Researcher: The target is dTMP kinase from Acanthamoeba castellanii medusavirus.

Target sequence: MTTKRGLFIAFEGIDGSGKTTQMQRCAGAIFAADKSNEVLMSREPTRHFRETLARMLANDAAPTAIADGFVQDRRRHVAEIIEPALSSGVHVLCDRYMLSTMAYQSVQGVDADALWDMHAGVLQPDLTIIFHCDPAIAARRLRARGGSDAFDRDDELQRKVHRAYLAMAAYLGIAANMNLEIVDASKSPDDVSAHVSKLVLEFLANNKED

Starting minibinder sequence: ESDYLIPEANGDHLHIREATEEEVEAAEEEGLLYDQDFTEADIWDVLEELLRRRRDGEPPFFAFRFRPR

Structure prediction before any mutation:
């Protein structure tokens, strides 16, 4: 008998939405349900692509070239890390995935159909969780953490990306039949964790029976 | 069975699983047993530290307490 395949869950949202904290708490909920679970936590862009991405941005690369770079990084990430983990029965929680590319590059003017076409054959998550957070709340959370990133942040860009996440989620729900869940991330971290835990643990329970 | 989780770094990701009793004992002996809940740690800082330890020849592991609520 082969090992039951792990679940692949993507965590999406603007910076300051709390998605990384909730991903960690989600891993905690998975272990609380069964300590024999194993969890792989990863993020995109991977280390392999980050230096290339920085050079592309410094040279004002076309948004389509940037999107293609993310998708190529994603294919490598799946082949080398995500798929082997899933095949071994390890659950994968990924901080940013294909919806990030759809949202950010659509704001840069790349057509949704073109972005989706670039993803031909790319592994879809079993579940994508979108942490919906008012950009003003997200910005306040980032400033409370300190650091120059909060002051360098383009508020207008983040408002556009916020709206684009919802638009691209609707798009992928139709075009790809993607399993997407929107969570109100303006609530307290504990309330958000309760919602995320319920979604993920129900998903795990249903798949365990098969 | 233990009350601890052990993160393992592998390039760009952390693989997290229950620590064995032997791993808890080894971590305790090396002073690498942490009472901090792993959900409160910055996991990306944990990744970078584990990678640094491997590069520098230090024990490339530690265990975090897990207290489900």

Modeller: Every structure and change in binding here is predicted, not measured.

Researcher: The first round is E18H. Binder Glu18, on the second strand, forms a salt bridge with target Lys35. Does the substitution make a better binder?

Modeller: Yes, it is predicted to bind better, and it becomes the parent for the next round. His18 gives up the salt bridge but rests against both Lys35 and Phe31 of the target. Covering that aromatic ring probably outweighs the loss.

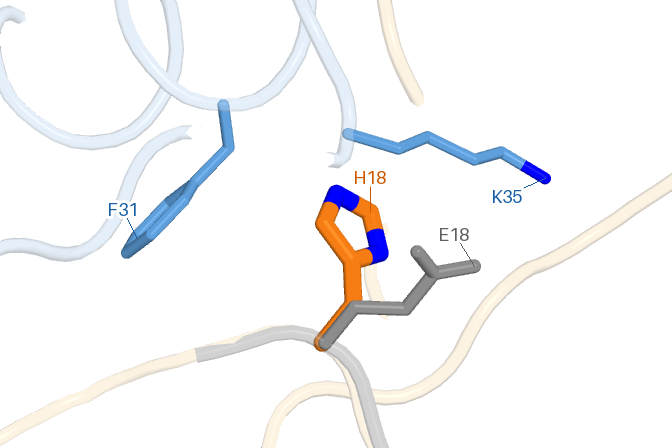
E18H beside target Phe31 and Lys35, with the old side chain gray, the new one orange and target residues blue. Throughout, dashed lines are the polar contacts of just the one model drawn; the discussion ignores those that don't recur across predictions.

Researcher: Binder Arg69 sits near another positive charge, target Arg25. Is R69W an upgrade?

Modeller: No, more of a predicted sidegrade, so the parent stays. Tryptophan removes the like charge and lies against target Arg25 and Gly28, but the chain's end may be too mobile to profit.

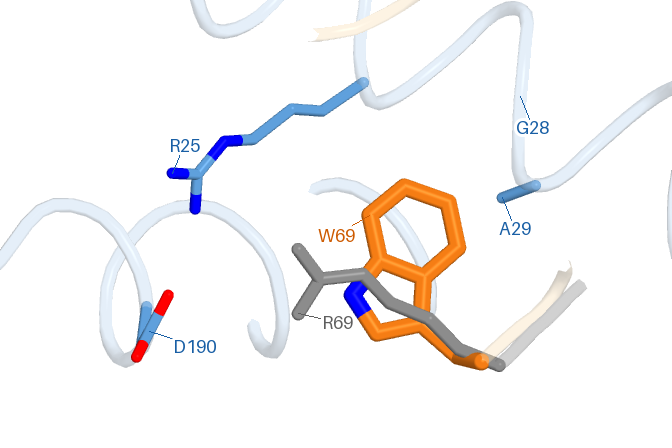
R69W with target Arg25, Gly28, Ala29 and Asp190.

Researcher: Binder loop residue Asp12 touches target Thr46 and holds Arg47 by a salt bridge and a hydrogen bond to its backbone. Verdict on D12L?

Modeller: Highly detrimental, by prediction. Leucine still touches target Arg47 but makes neither polar interaction, which suggests the carboxylate is what counts.

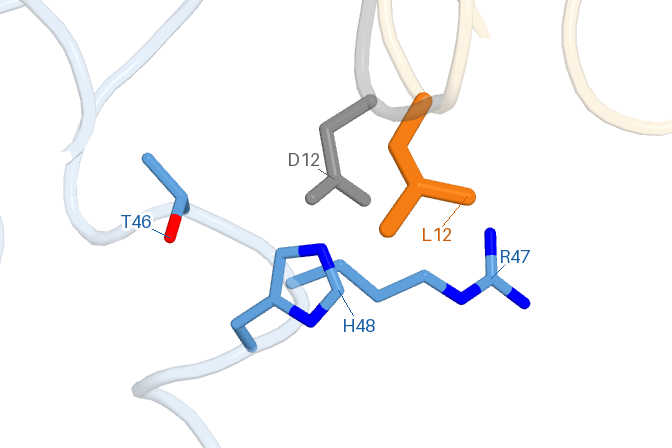
D12L with target Thr46, Arg47 and His48.

Researcher: Binder loop residues Phe38 and Ala41 make backbone hydrogen bonds to target Gln24, and Phe38 touches target Ala27. Does F38L with A41L compromise binding?

Modeller: No, predicted binding matches the parent's, and neither is kept. Both bonds survive, and Leu38 meets target Ala27 and Phe31, so another hydrophobic side chain seems adequate there.

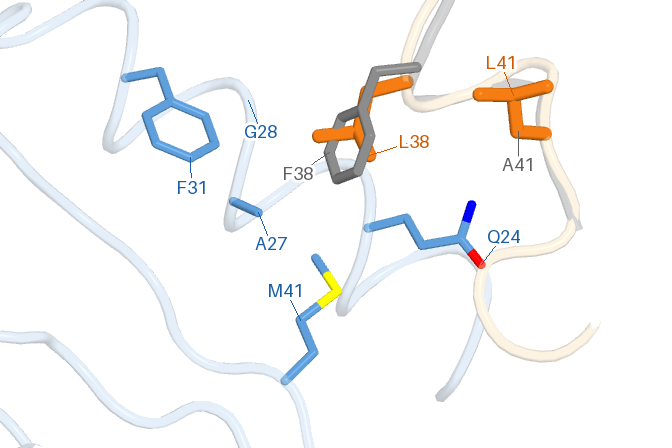
F38L and A41L with target Gln24, Ala27 and Phe31.

Researcher: On the binder's strands, Leu5 touches target Phe31, Leu14 pairs backbones with target Met41, and Ile16 touches both while pairing with target Val39. Are L5F, L14N and I16R together bad news?

Modeller: Yes, predicted binding suffers badly, and the binder cannot be placed reliably. Arginine may be pushing a charge into a hydrophobic patch, though any of the three could contribute.

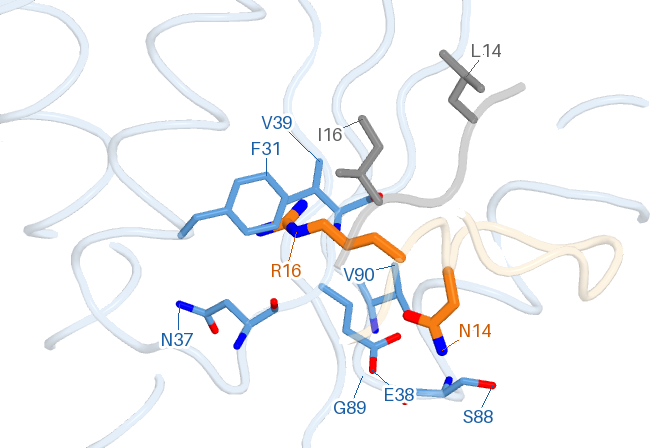
I16R and L14N, overlaid on the parent's pose, with target Phe31, Glu38 and Val39.

Researcher: Next come H15K, I16L and R17S. Binder His15 hydrogen-bonds to target Glu38 and touches Val90, Ile16 covers target Phe31 and Met41, and Arg17 leans on Glu38. Is this a better binder?

Modeller: No, it is predicted to be poorer. Lys15 forms a salt bridge with target Glu38 but leaves Val90, Leu16 keeps the same contacts, and Ser17 only grazes the target. Lost packing may outweigh the new charge pair, but the effects cannot be separated.

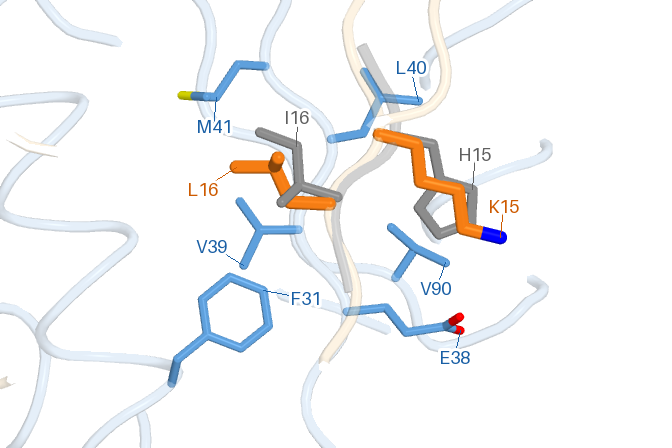
I16L and H15K with target Phe31, Glu38, Met41 and Val90.

Researcher: Binder Ala41 meets target Gln24 through its backbone. Is A41F an upgrade?

Modeller: No, a computed sidegrade, and it is dropped. The backbone bond persists while neighbouring contacts with Gln24 shuffle. The ring finds no partner, which probably explains the indifference.

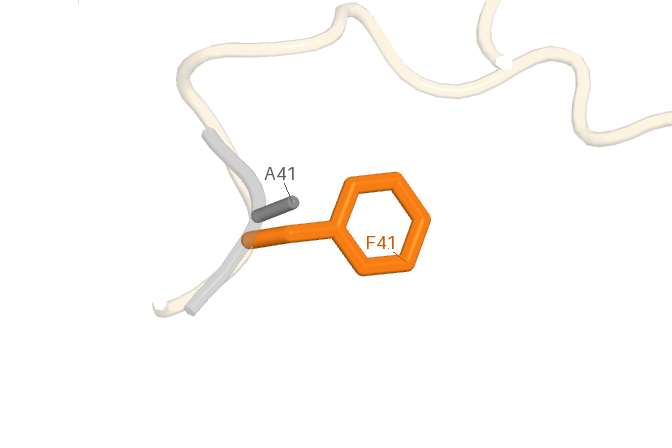
A41F, with no target residue close enough to draw.

Researcher: Binder Phe38 contacts target Gln24 and Ala27, while Leu51, on the binder's second helix, just brushes target Arg47. Verdict on F38R with L51Y?

Modeller: Strongly detrimental in the prediction, with no trustworthy bound arrangement. Arg38 would bring charge to a largely nonpolar spot near target Arg25, a plausible cause, though this round does not isolate it.

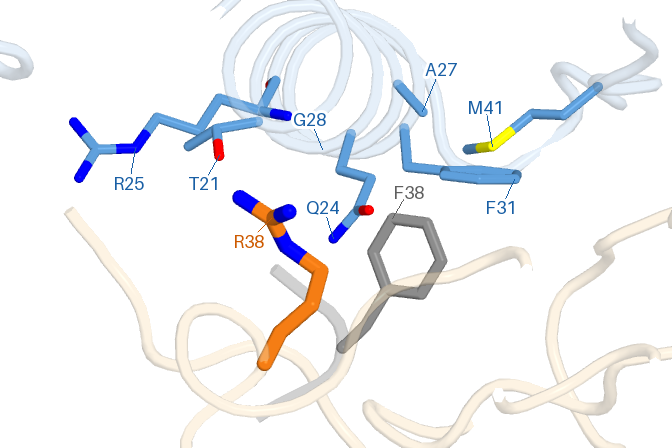
F38R with target Gln24, Arg25, Ala27 and Phe31.

Researcher: Binder Ile43, on that same helix, rests on target Gln24 and Met41. Does I43V compromise binding?

Modeller: No, it is expected to match the parent, which stays. Valine keeps both contacts and adds a backbone hydrogen bond to Gln24, so the extra carbon appears dispensable.

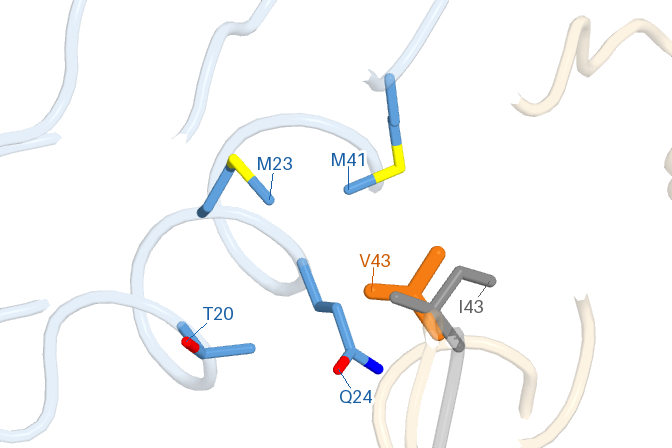
I43V with target Thr20, Met23, Gln24 and Met41.

Researcher: Back to binder Leu51, which hardly reaches target Arg47. Is L51Y alone bad news?

Modeller: Yes, modelled binding suffers. Tyrosine makes fuller contact with Arg47, so the contacts do not explain the loss. The drop is smaller than with F38R included, suggesting that the arginine does harm of its own.

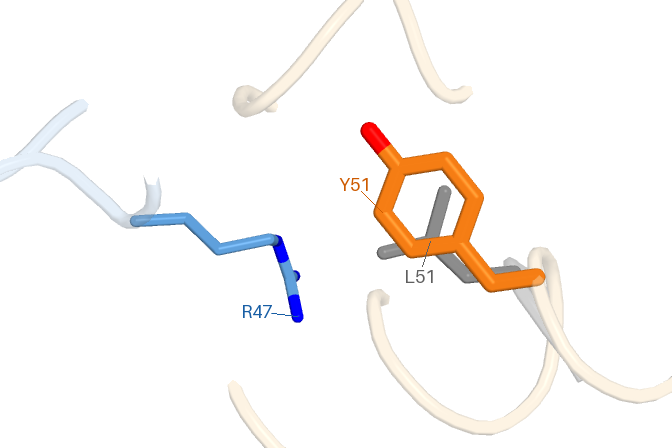
L51Y with target Arg47.

Researcher: Binder Leu5, on the first strand, lies against target Phe31. Does L5I give a better binder?

Modeller: No, a poorer one, by prediction. Ile5 still touches Phe31, so no lost contact accounts for it. Branching nearer the backbone may fit the ring less well.

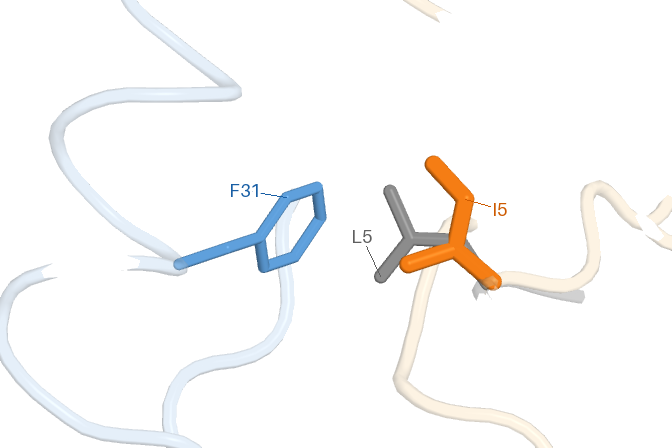
L5I with target Phe31.

Researcher: Binder loop residue Asp3 has a salt bridge with target Lys35. Is D3E an upgrade?

Modeller: No, a predicted sidegrade, and it is not kept. Glutamate retains the bridge and adds some packing against Lys35, but the unchanged charge probably matters more than reach.

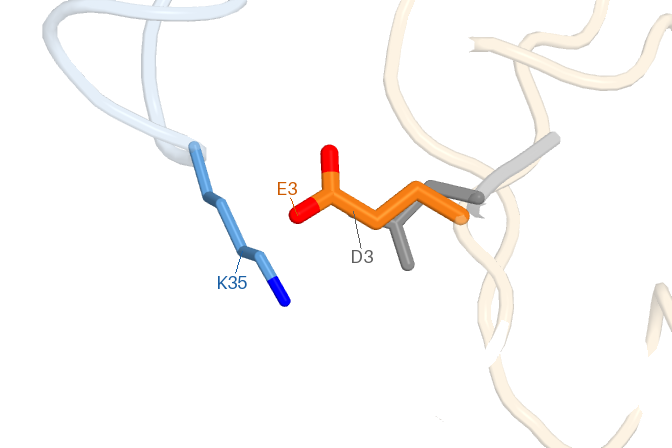
D3E with target Lys35.

Researcher: Binder His18 touches target Phe31 and Lys35. Does H18W compromise binding?

Modeller: No, computed binding holds level, and the parent stays. Tryptophan keeps both contacts and hydrogen-bonds to the Phe31 backbone, while binder Ser2 regains a backbone bond to Lys35. Histidine may already supply most of what a ring offers here.

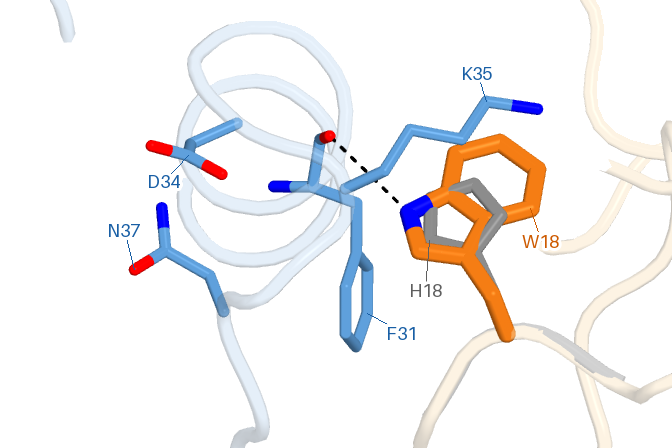
H18W with target Phe31, Asp34, Lys35 and Asn37.

Researcher: Binder His13, on the second strand, sits against target Leu40, Ser42 and Ile81. Binder His18 touches target Phe31 and Lys35, and Ala41 bonds to target Gln24. Verdict on H13D, H18Y and A41V together?

Modeller: Beneficial, by prediction, and all three enter the parent. Asp13 keeps its neighbours and adds hydrogen bonds to target Ser42 and His77. Tyr18 adds one to the target's Phe31 backbone, and Val41 retains its backbone bond. Since other substitutions at 18 and 41 are neutral against this same parent, Asp13 is a plausible contributor, but nothing isolates it.

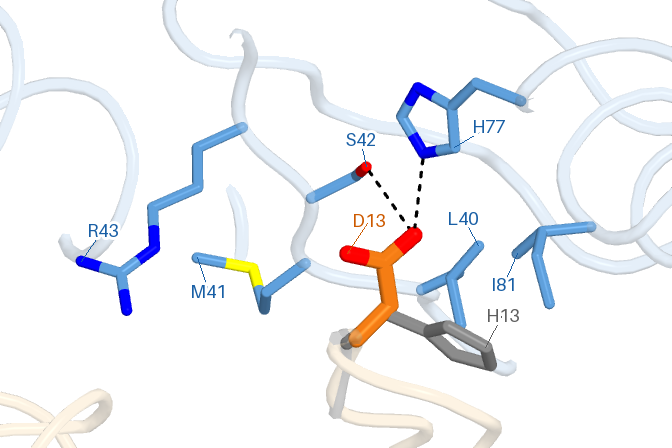
H13D with target Leu40, Ser42, His77 and Ile81.

Researcher: Binder Leu5 touches target Phe31, Arg17 touches target Glu38, and the binder's loop residue Phe66 covers target Gly28, Phe31 and Ala32. Are L5A, R17Y and F66Y bad news?

Modeller: Yes, predicted binding falls sharply. Tyr17 still meets Glu38, but Ala5 makes no lasting contact, and Tyr66 keeps only Gly28, bonding to its backbone. Binder Asp13 and His15 also lose contacts. Uncovering target Phe31 from two sides is a likely cause, though no single substitution can be blamed.

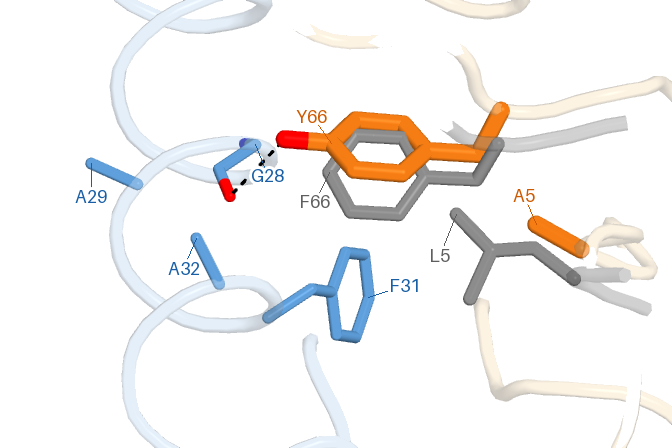
F66Y and L5A with target Gly28, Ala29, Phe31 and Ala32.

Researcher: Binder Pro7, on the first strand, has no stable target contact, and binder loop residue Thr39 only skims target Gln24. Does P7V with T39E make a better binder?

Modeller: Yes, it is predicted to be better, and both are kept. Val7 still makes no lasting contact, Glu39 lies against target Arg25, and binder Glu48 gains a salt bridge to target Arg43, although some bonds to target Lys35 and His77 disappear. Glutamate may suit the nearby positive charge, and valine may steady the strand better than proline. Either could be responsible.

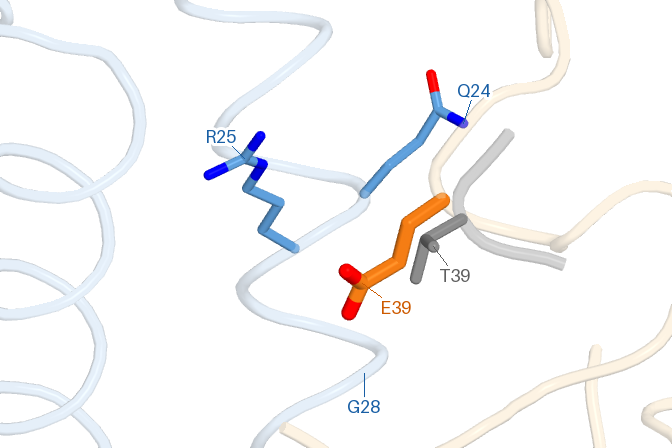
T39E with target Gln24, Arg25 and Gly28.

Researcher: Which design is best overall?

Modeller: The one carrying P7V, H13D, E18Y, T39E and A41V, which is predicted to bind far better than the start.

Final sequence: ESDYLIVEANGDDLHIRYATEEEVEAAEEEGLLYDQDFEEVDIWDVLEELLRRRRDGEPPFFAFRFRPR

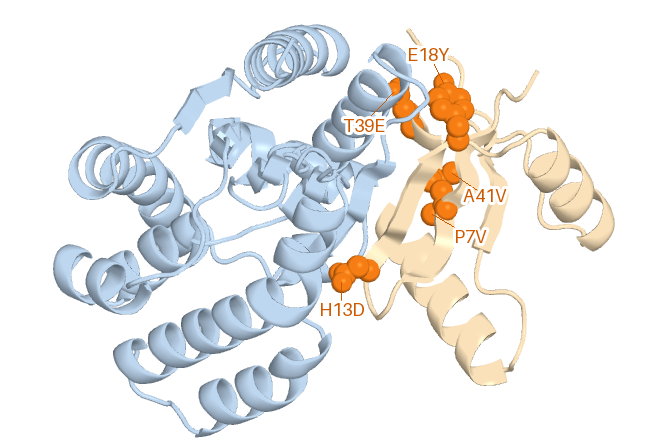
The final complex, with the target pale blue, the binder pale orange and side chains that differ from the start as orange spheres.

Researcher: What does this target want from a binder?

Modeller: The predictions favor a strand that pairs with target Val39 and Met41 through binder Ile16 and Leu14, and nonpolar cover for target Phe31 from binder Leu5, Ile16, Phe66 and a ring at 18. Binder positions 38 and 43 suit hydrophobic side chains, while 41 works through its backbone and tolerates several sizes. Binder Trp44 lies against target Met23 and Met41 to Arg43, though no substitution tests it.

Around that core, they favor acidic binder residues: Asp12 at target Arg47 above all and, less certainly, Asp13 at target Ser42, Glu39 at target Arg25 and Glu48 at target Arg43 and Arg47. They disfavor a nonpolar replacement for Asp12, reshaping Leu5, tyrosine at 51 and, judging from combined substitutions, arginine at 16 or 38.